The starting design is a minibinder of 66 residues, modelled against a terminase family protein from Campylobacter, or possibly one domain of it.

Target: MKLKIDFSYTPAQLKVFDDKNPRFITVAKGRRLGFTRGSAKFVIENLLLGQNVLWVDTIQANLQNYYELYFTLELKNLPKDFYSWSVQDKKLIINGAVLHMRSAERSENIEGFGYDLVILNEAGIILKGSKGEYLWYNAIRPMLLDNPKSRAIIGGVPKGKNLFYELCRKELSDKNWKHFQFSSYDNPFLKEEQIKELIEEVGGEGSEVVKQEIYGEFIDSSSAELFSLSEIENAMSKNSFSIEKMQGENIWGA

Starting design: SVEIEEFTIELPNGGGYVVDVRIETEPVDPDKIRRTLYLKIYRPGEDPDDDDDEIISITFDDDDDD

In silico complex, binder last:
């Protein structure tokens, strides 16, 4: 069988996904950088190359929606028997390689499978509080230690200085870690008007929260944690309803 | 300029399948980089260049300007 598969990346996405030297990558980012969509493309690339992947996201109820939003359209062009999706198991198989989609909400269901790549999406949210510490220290870190060839990419909008902040600082003392910081302006397909709308949603230009939500900076404000799962769900609904992405009537009849 | 990487892998299931991989990475414009994977999937002893094999082409692009 002969396949030709084209992936389009932005410069910011490729800086992260093409960097093979660090074992662990952290990405602190502004809203709508395109990290989730770029990560989905990168996951498909890894599955095609026989690599097994774990994707950890916020809550169980969102996993099917993330699959449908970021994977489904492109996969329809593959031969039907070349890939499969299990709604029950939240499992994608491409060319015999496995993606498991799991939630931080039910992190006790994350089992060692022998993953080559781990994606922690919405890292500012999923690494918050004692649940975030359980996720990292009890579920993710042990499986990475058990498989020395495994890699992790940990990305999201900062939500105060939690465990995600601590992981972002590891490059200062450990060569296995590399940190990237991007703003919403690092997405070349995001128009200035759209960024101004995002700024107003988070409290306007004078708000310190703009540093966090637009510029991917870590802040000390108690309002930093105000932008939680509900804010991310609202932002996702707006991005899914984005005119150019929804006007892709080709975006699967959204 | 186009960056090229070529290698061969065995599939993770150990079914005896081999994958010849060519990856091409090329800037298309200032805002977009294309990565193209050319995959030949075959068993040892099969001809990976069998002329009867149709090339299946797929594009993962979220830039949909008409």
């Amino acid at each position: 069988m002969k396949l030709k598969i084209d992936f389009s990346y932005t410069p910011a996405q490729l800086k992260v996904f093409d960097d093979k030297n660090p074992r662990f990558i952290t990405v602190a980012k502004g809203r709508r950088l395109g990290f989730t969509r770029g990560s989905a493309k990168f996951v498909i690339e890894n599955l095609l190359l026989g690599q097994n992947v774990l994707w950890v996201d916020t809550i169980q109820a969102n996993l099917q929606n993330y699959y449908e939003l970021y994977f489904t359209l492109e996969l329809k062009n593959l031969p039907k028997d070349f890939y499969s999706w299990s709604v029950q198991d939240k499992k994608l198989i491409i060319n015999g390689a496995v993606l498991h989609m799991r939630s931080a909400e039910r992190s006790e269901n994350i089992e060692g499978f022998g993953y080559d790549l781990v994606i922690l999406n919405e890292a500012g949210i999923i690494l918050k509080g004692s649940k975030g510490e359980y996720l990292w220290y009890n579920a993710i870190r042990p499986m990475l230690l058990d498989n020395p060839k495994s890699r992790a990419i940990i990305g999201g909008v900062p939500k105060g200085k939690n465990l995600f902040y601590e992981l972002c600082r590891k490059e200062l003392s450990d060569k296995n870690w590399k940190h990237f910081q991007f703003s919403s302006y690092d997405n070349p397909f995001l128009k200035e008007e759209q960024i101004k709308e995002l700024i107003e949603e988070v409290g306007g230009e004078g708000s310190e929260v703009v540093k966090q939500e637009i510029y991917g900076e870590f802040i000390d404000s108690s309002s930093a944690e105000l932008f939680s799962l509900s804010e991310i769900e609202n932002a996702m609904s707006k991005n899914s309803f984005s005119i150019e992405k929804m006007q892709g009537e080709n975006i699967w009849g959204a | 300029s186009v960056e090229i990487e070529e290698f061969t892998i065995e599939l993770p299931n150990g079914g005896g399948y081999v994958v010849d991989v060519r990856i091409e990475t090329e800037p298309v414009d200032p805002d977009k980089i294309r990565r193209t994977l050319y995959l030949k999937i075959y068993r040892p002893g099969e001809d990976p260049d069998d002329d009867d094999d149709e090339i299946i082409s797929i594009t993962f692009d979220d830039d949909d300007d008409d």

The binder's third and fourth strands flank the target's N-terminal strand, M1 to Y9, and pair with it through backbone hydrogen bonds. Binder L37 and L39 reach the target helix carrying E45, L48 and L49, while binder F60 lies against target I5, F7, I44 and E74. Binder R35 forms salt bridges with target D18 and E45, and an acidic tail runs past target R37 and K41.

All structures and binding effects here are computed predictions, and none has been measured in a laboratory. Each trial changes binder residues in the baseline, the best design up to that point.

## Trial 1: K32Y/L39I/D61Q

Problem: What happens with K32Y/L39I/D61Q, which alters the third strand and the loop after the fourth?

Solution: Computed binding goes down sharply, and the starting design remains the baseline. I39 keeps its backbone pairing but loses leucine's contact with target I5, perhaps because isoleucine branches closer to the backbone. Y32 rests on target S8 as lysine did, and Q61 trades S8 for a backbone hydrogen bond to target K41. No single change can be blamed.

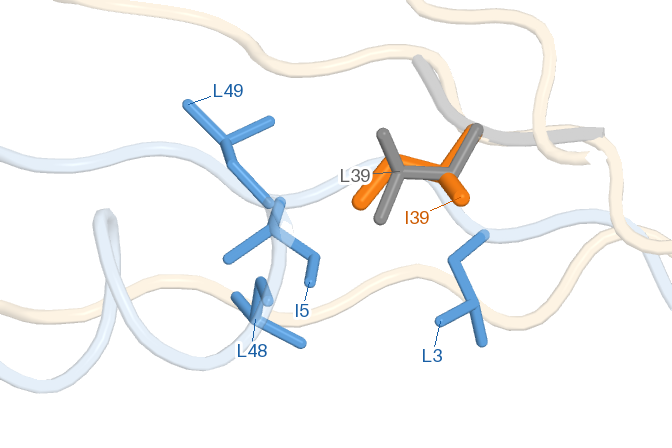
L39I beside target L3, I5, L48 and L49, with the old side chain gray, the new one orange and target residues blue. In every panel, a dashed line is a polar contact in that particular model; a bond that most other predictions lack is treated as absent in the text.

## Trial 2: I58A

Problem: How does I58A, a smaller side chain in the fourth strand, fare?

Solution: Computed binding goes up, so I58A enters the baseline. Alanine preserves the backbone bonds to target K4 and D6 and still touches L78, but gives up isoleucine's contacts with I5 and N77. Lost contacts do not explain a gain, though a smaller residue may let the strand settle more comfortably.

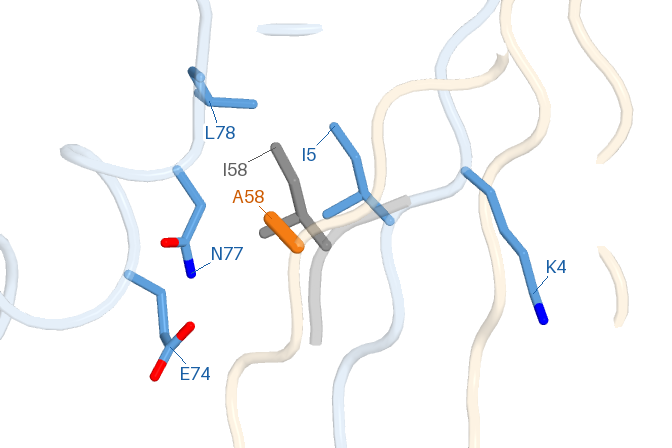
I58A among target K4, I5, E74, N77 and L78.

## Trial 3: I55E

Problem: What does I55E do by putting a negative charge in the fourth strand?

Solution: It makes computed binding go down and is set aside. Isoleucine lay against target K2, and glutamate touches both K2 and K4. The charges look complementary, yet no salt bridge appears. Glutamate's weaker preference for strands could be a cost, but the contacts leave the result unexplained.

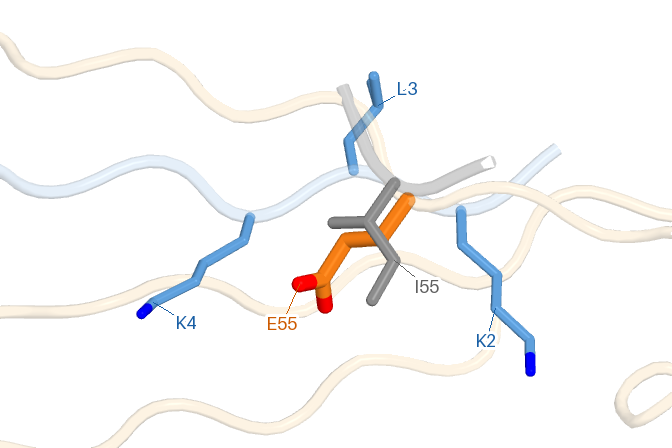
I55E next to target K2, L3 and K4.

## Trial 4: E3K/I55E/D61P

Problem: What if I55E comes with changes in the first strand and a loop, as E3K/I55E/D61P?

Solution: Computed binding goes up, and all three changes join I58A in the baseline. E3 had no stable contact, whereas K3 forms a salt bridge with target D18. P61 leaves target S8, lies against L73 and makes a backbone hydrogen bond to R37. E55 touches target K2, as isoleucine did. Since I55E was unfavorable alone, the gain probably comes from one or both of its companions.

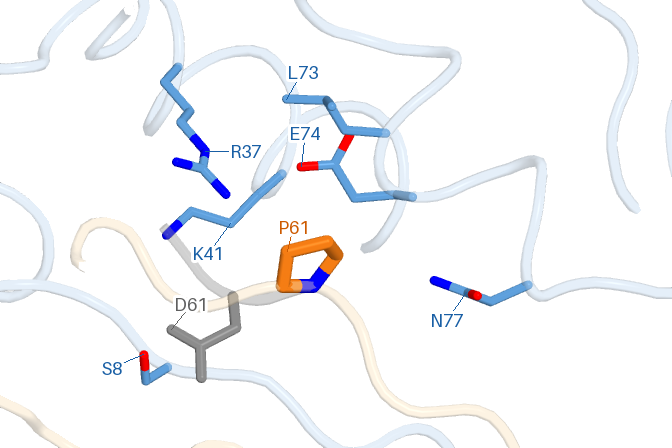
D61P with target S8, R37, K41, L73, E74 and N77.

## Trial 5: L37F

Problem: What is the effect of L37F, an aromatic ring in the middle of the third strand?

Solution: Computed binding goes down, and L37 stays. Phenylalanine keeps leucine's backbone pairing with target I5 and its contacts with F7 and E45, and also reaches L49. Elsewhere, the salt bridge from binder K3 to target D18 disappears, as does binder T25's contact with target L14. The ring may fit only by shifting the neighboring strands.

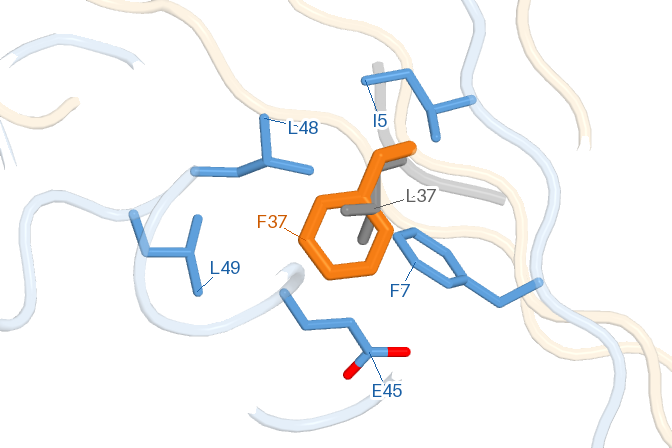
L37F against target I5, F7, E45, L48 and L49.

## Trial 6: D62I

Problem: How does the design respond to D62I, a hydrophobic residue in the acidic tail?

Solution: With isoleucine, computed binding goes down, so the baseline holds. D62 made a hydrogen bond to target S8 and a backbone hydrogen bond to R37. I62 loses these and leans on target S8, Y9, T10 and F189. The broader contact apparently cannot replace an acidic, hydrogen-bonding group near the target's basic R37 and K41.

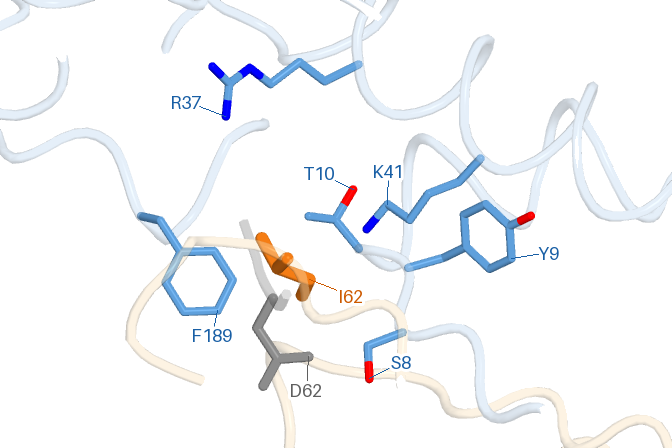
D62I near target S8, Y9, T10, R37, K41 and F189.

## Trial 7: K32E

Problem: What follows from K32E, a charge reversal at the start of the third strand?

Solution: The reversal sends computed binding down and is not kept. In the baseline, K32 lies against target F189. Glutamate hydrogen-bonds to target S8 instead, and neighboring binder D31 also loses F189. Lysine's long side chain may suit the aromatic ring better, and another negative charge may be unwelcome in so acidic a binder.

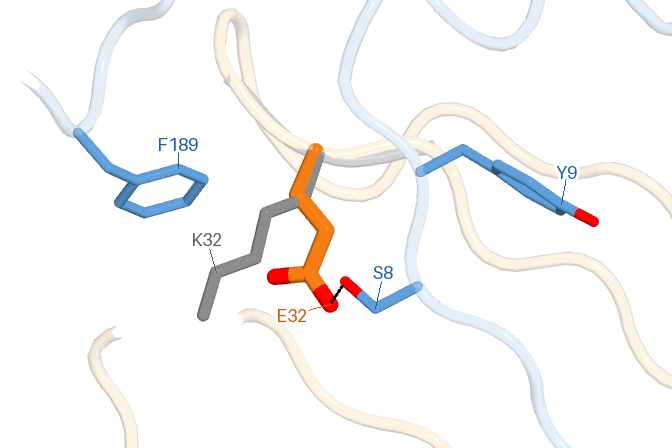
K32E beside target S8, Y9 and F189.

## Trial 8: E6Q/S57E/D62I

Problem: Where does E6Q/S57E/D62I lead, combining the tail change with changes in the first and fourth strands?

Solution: Computed binding goes down steeply, and none of the three is carried forward. Position 6 has no lasting target contact before or after. E57 rests on target K4, which serine only grazed, and I62 again trades hydrogen bonds for packing. The salt bridges from binder K3 and E5 to target D18 and K20 vanish. The drop exceeds that of D62I alone, suggesting a further cost from one or both strand changes.

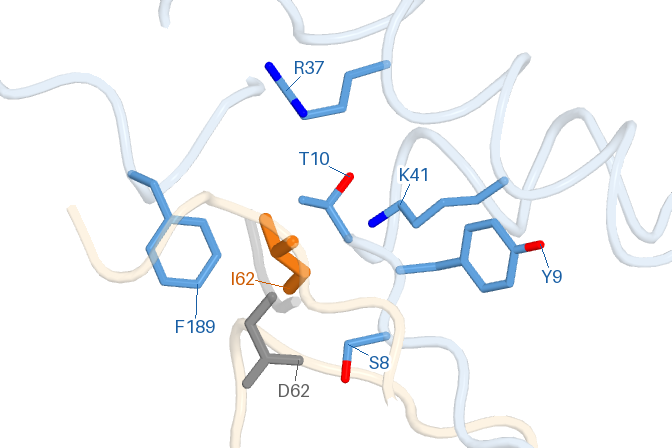
D62I with target S8, Y9, T10, R37, K41 and F189.

## Trial 9: P61D

Problem: What happens when P61D restores the original loop residue?

Solution: Computed binding goes down, leaving proline in place. Aspartate returns to target S8, giving up the contact with L73 and the backbone bond to R37. This isolates one change from trial 4 and shows that proline contributes in this baseline. Its ring restricts the backbone and probably steers the loop toward those target helices.

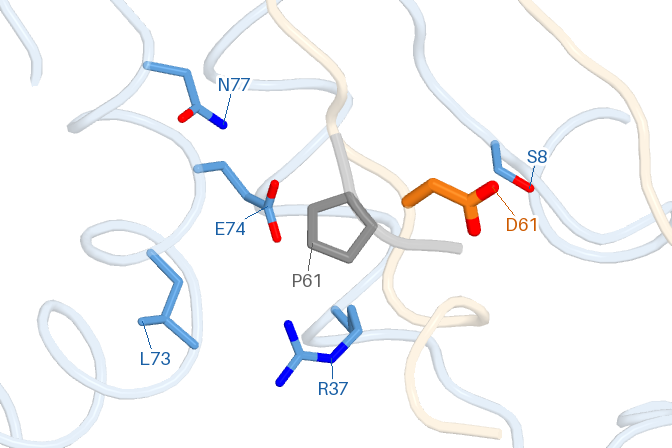
P61D among target S8, R37, L73, E74 and N77.

## Trial 10: K3R

Problem: Does K3R, exchanging one basic residue for another in the first strand, make a difference?

Solution: Computed binding is essentially unchanged, and the baseline keeps K3. Arginine forms the salt bridge to target D18 just as lysine did, so either positive side chain seems to serve. Binder E5 loses its salt bridge to target K20 at no evident cost.

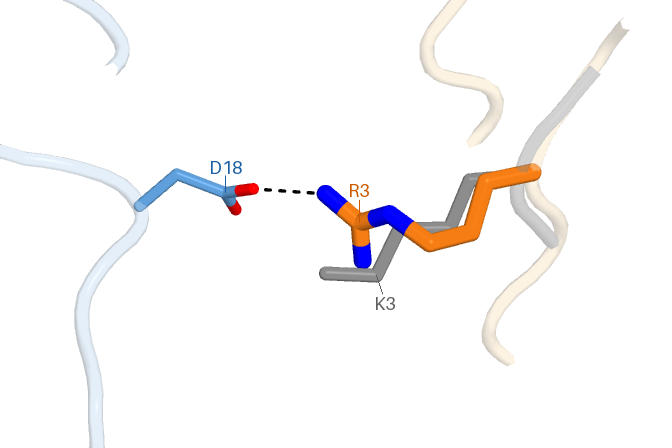
K3R facing target D18.

## Trial 11: D66T

Problem: What does D66T do at the binder's C-terminus?

Solution: Computed binding holds about level, so D66 remains. Aspartate had no consistent contact with the target. Threonine gains a hydrogen bond to target R37, while binder D62 loses its backbone bond to that residue. The exchange may simply cancel out, or a bond from a mobile chain end may be worth little.

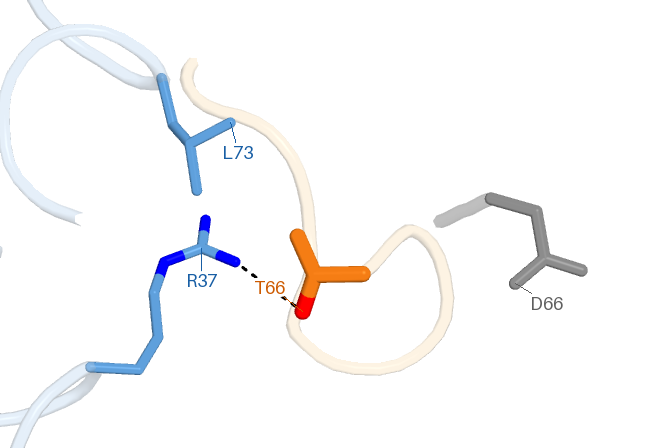
D66T near target R37 and L73, with the old binder laid onto the new pose.

## Trial 12: Y38L/L39E/F60A

Problem: How does Y38L/L39E/F60A fare, changing adjacent third-strand residues and the residue just after the fourth strand?

Solution: Computed binding goes down by a large margin, and the baseline stands. The variant cannot be placed reliably on the target, so its contacts are unknown. Before, Y38 touched target K4, L39 met L3 and L48, and F60 lay against I5, F7, I44 and E74. Putting a charge among leucines and removing a well-packed ring are both plausible causes, but their effects cannot be separated.

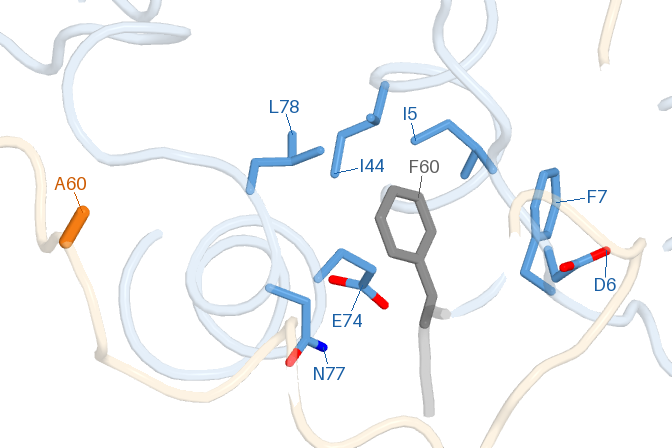
F60A with target I5, D6, F7, I44, E74, N77 and L78, the variant laid onto the earlier design's pose.

## Trial 13: L37F/E54P/T59S

Problem: What comes of L37F/E54P/T59S, which adds changes at both ends of the fourth strand to the ring at position 37?

Solution: Computed binding goes down, and the set is dropped. F37 adds contacts with target L48 and L49, but binder K3 again loses target D18. P54 lacks an amide hydrogen, and the backbone pairing that E54 had with target K2 is gone. S59 only brushes target D6 and N77, where threonine made packing and a backbone bond, respectively. Any of these could contribute.

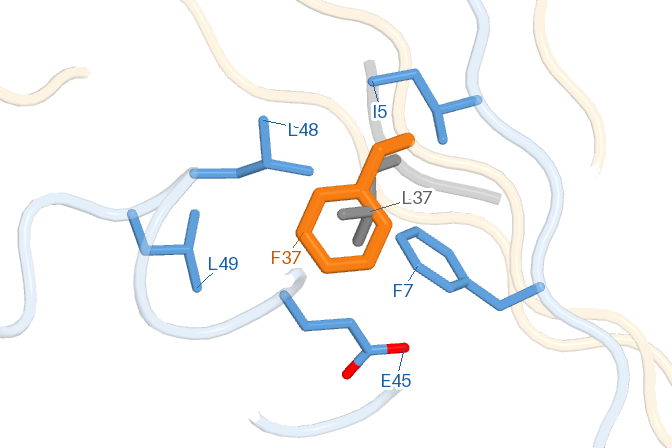
L37F beside target I5, F7, E45, L48 and L49.

## Trial 14: D62N

Problem: What is the result of D62N, which keeps aspartate's size but removes its charge?

Solution: Computed binding goes down, so D62 is retained. Asparagine still hydrogen-bonds to target S8 and now touches F189, but the backbone bond to R37 is lost. That bond also disappeared in trial 11 without a net penalty. Taken with D62I, this suggests that the negative charge itself matters near target R37 and K41.

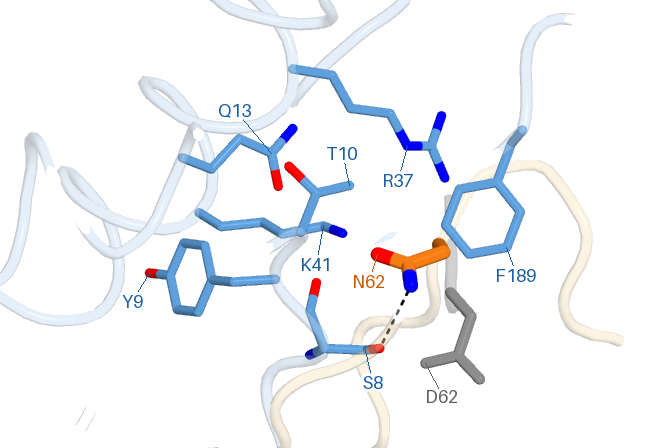
D62N among target S8, Y9, T10, Q13, R37, K41 and F189.

## Trial 15: R34H/D49E/D53Y

Problem: What happens with R34H/D49E/D53Y, in the third strand and the loop after it?

Solution: Computed binding goes a long way down, and the baseline is unchanged. H34, shorter and mostly neutral, loses arginine's salt bridge to target D6, and binder T36 loses its hydrogen bond to D6 too. Position 49 stays at the fringe of target K2, while Y53 turns a glancing contact into packing on K2, L3 and K4. Losing the bonds to D6 is a plausible cause, though it is not tested alone.

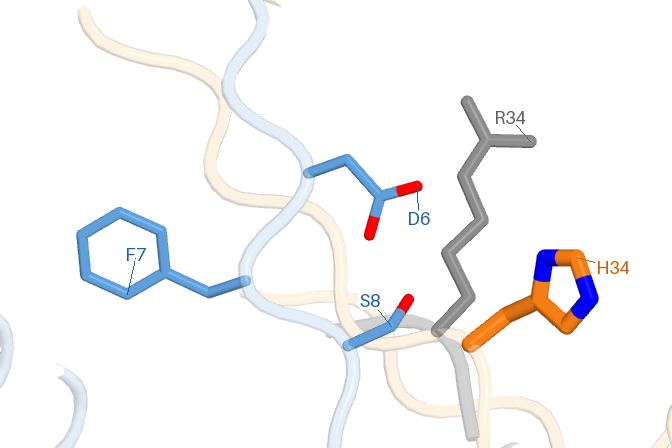
R34H next to target D6, F7 and S8.

## Trial 16: T59R

Problem: How does T59R, a positive charge at the end of the fourth strand, affect the design?

Solution: Computed binding stays about the same, and T59 is kept. Arginine preserves the packing on target D6 and the backbone bond to N77, and adds a salt bridge to D6. Binder R34 already pairs with that aspartate in the baseline, so another positive partner may offer little.

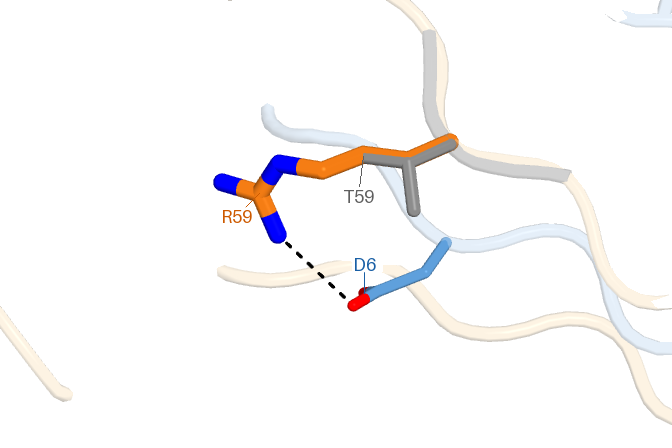
T59R beside target D6.

## Trial 17: L11M/E54V/A58T

Problem: What does L11M/E54V/A58T do, with two changes in loops and one in the fourth strand?

Solution: Computed binding goes down heavily, so the baseline stays. M11 settles on target G50 and N95, which leucine hardly reached. V54 extends its backbone pairing from target K2 to K4 and touches L3 and P79. T58 loses alanine's pairing with K4 and bonds to the backbone of D6 and S8, suggesting that the strand has slipped along the target. That would fit a preference for a small residue at 58, but the change is not isolated.

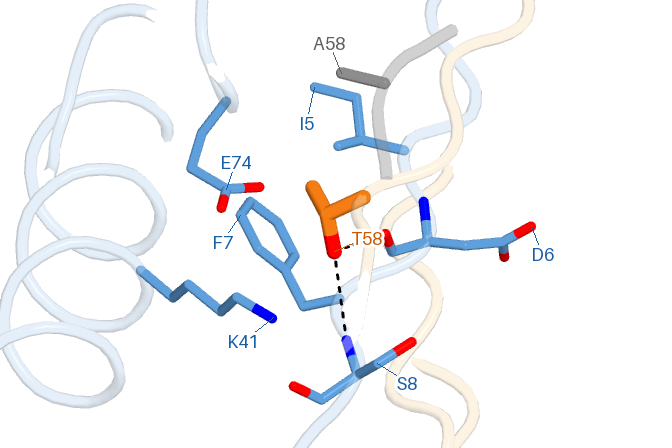
A58T with target I5, D6, F7, S8, K41 and E74, the old binder laid onto the new pose.

## What the target wants

The best design overall is the one from trial 4, carrying E3K/I55E/I58A/D61P. Its computed binding is far above that of the start, and its interface is predicted with confidence.

Final design: SVKIEEFTIELPNGGGYVVDVRIETEPVDPDKIRRTLYLKIYRPGEDPDDDDDEEISATFPDDDDD

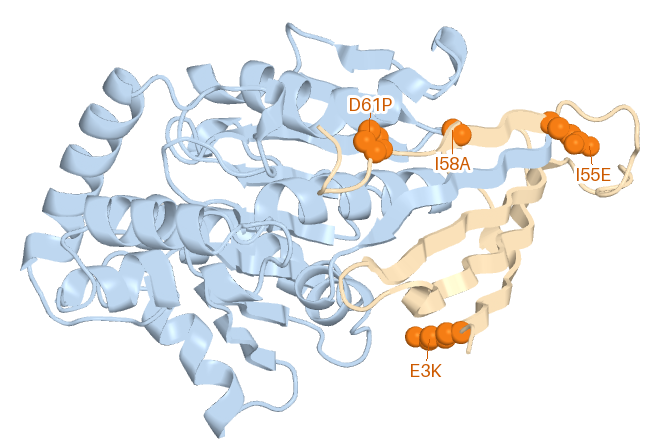
The whole final complex, with the target pale blue, the binder pale orange and the side chains that differ from the start as orange spheres.

The predictions favor a binder that pairs with both edges of the target's N-terminal strand, through I33, R35, L37, L39 and I41 on one side and E54, I56, A58 and F60 on the other. Hydrophobic L39 and F60 pack between that strand and the target's helices, although neither is tested alone. Single changes favor leucine over phenylalanine at 37, alanine over isoleucine at 58 and proline over aspartate at 61.

Around this core, the predictions favor lysine over glutamate at 32 and a negatively charged aspartate at 62. Lysine and arginine serve equally at 3, opposite target D18, and binder R34 and R35 supply positive partners for target D6, D18 and E45. E55 is present in the best design but is unfavorable when introduced alone.

The modelled results argue against neutralizing position 62, enlarging 37 or 58, and combinations that strip hydrophobic packing or disturb the strand pairing. Extra contacts at 59 and 66 bring no predicted gain, so a new contact is best judged together with what it displaces.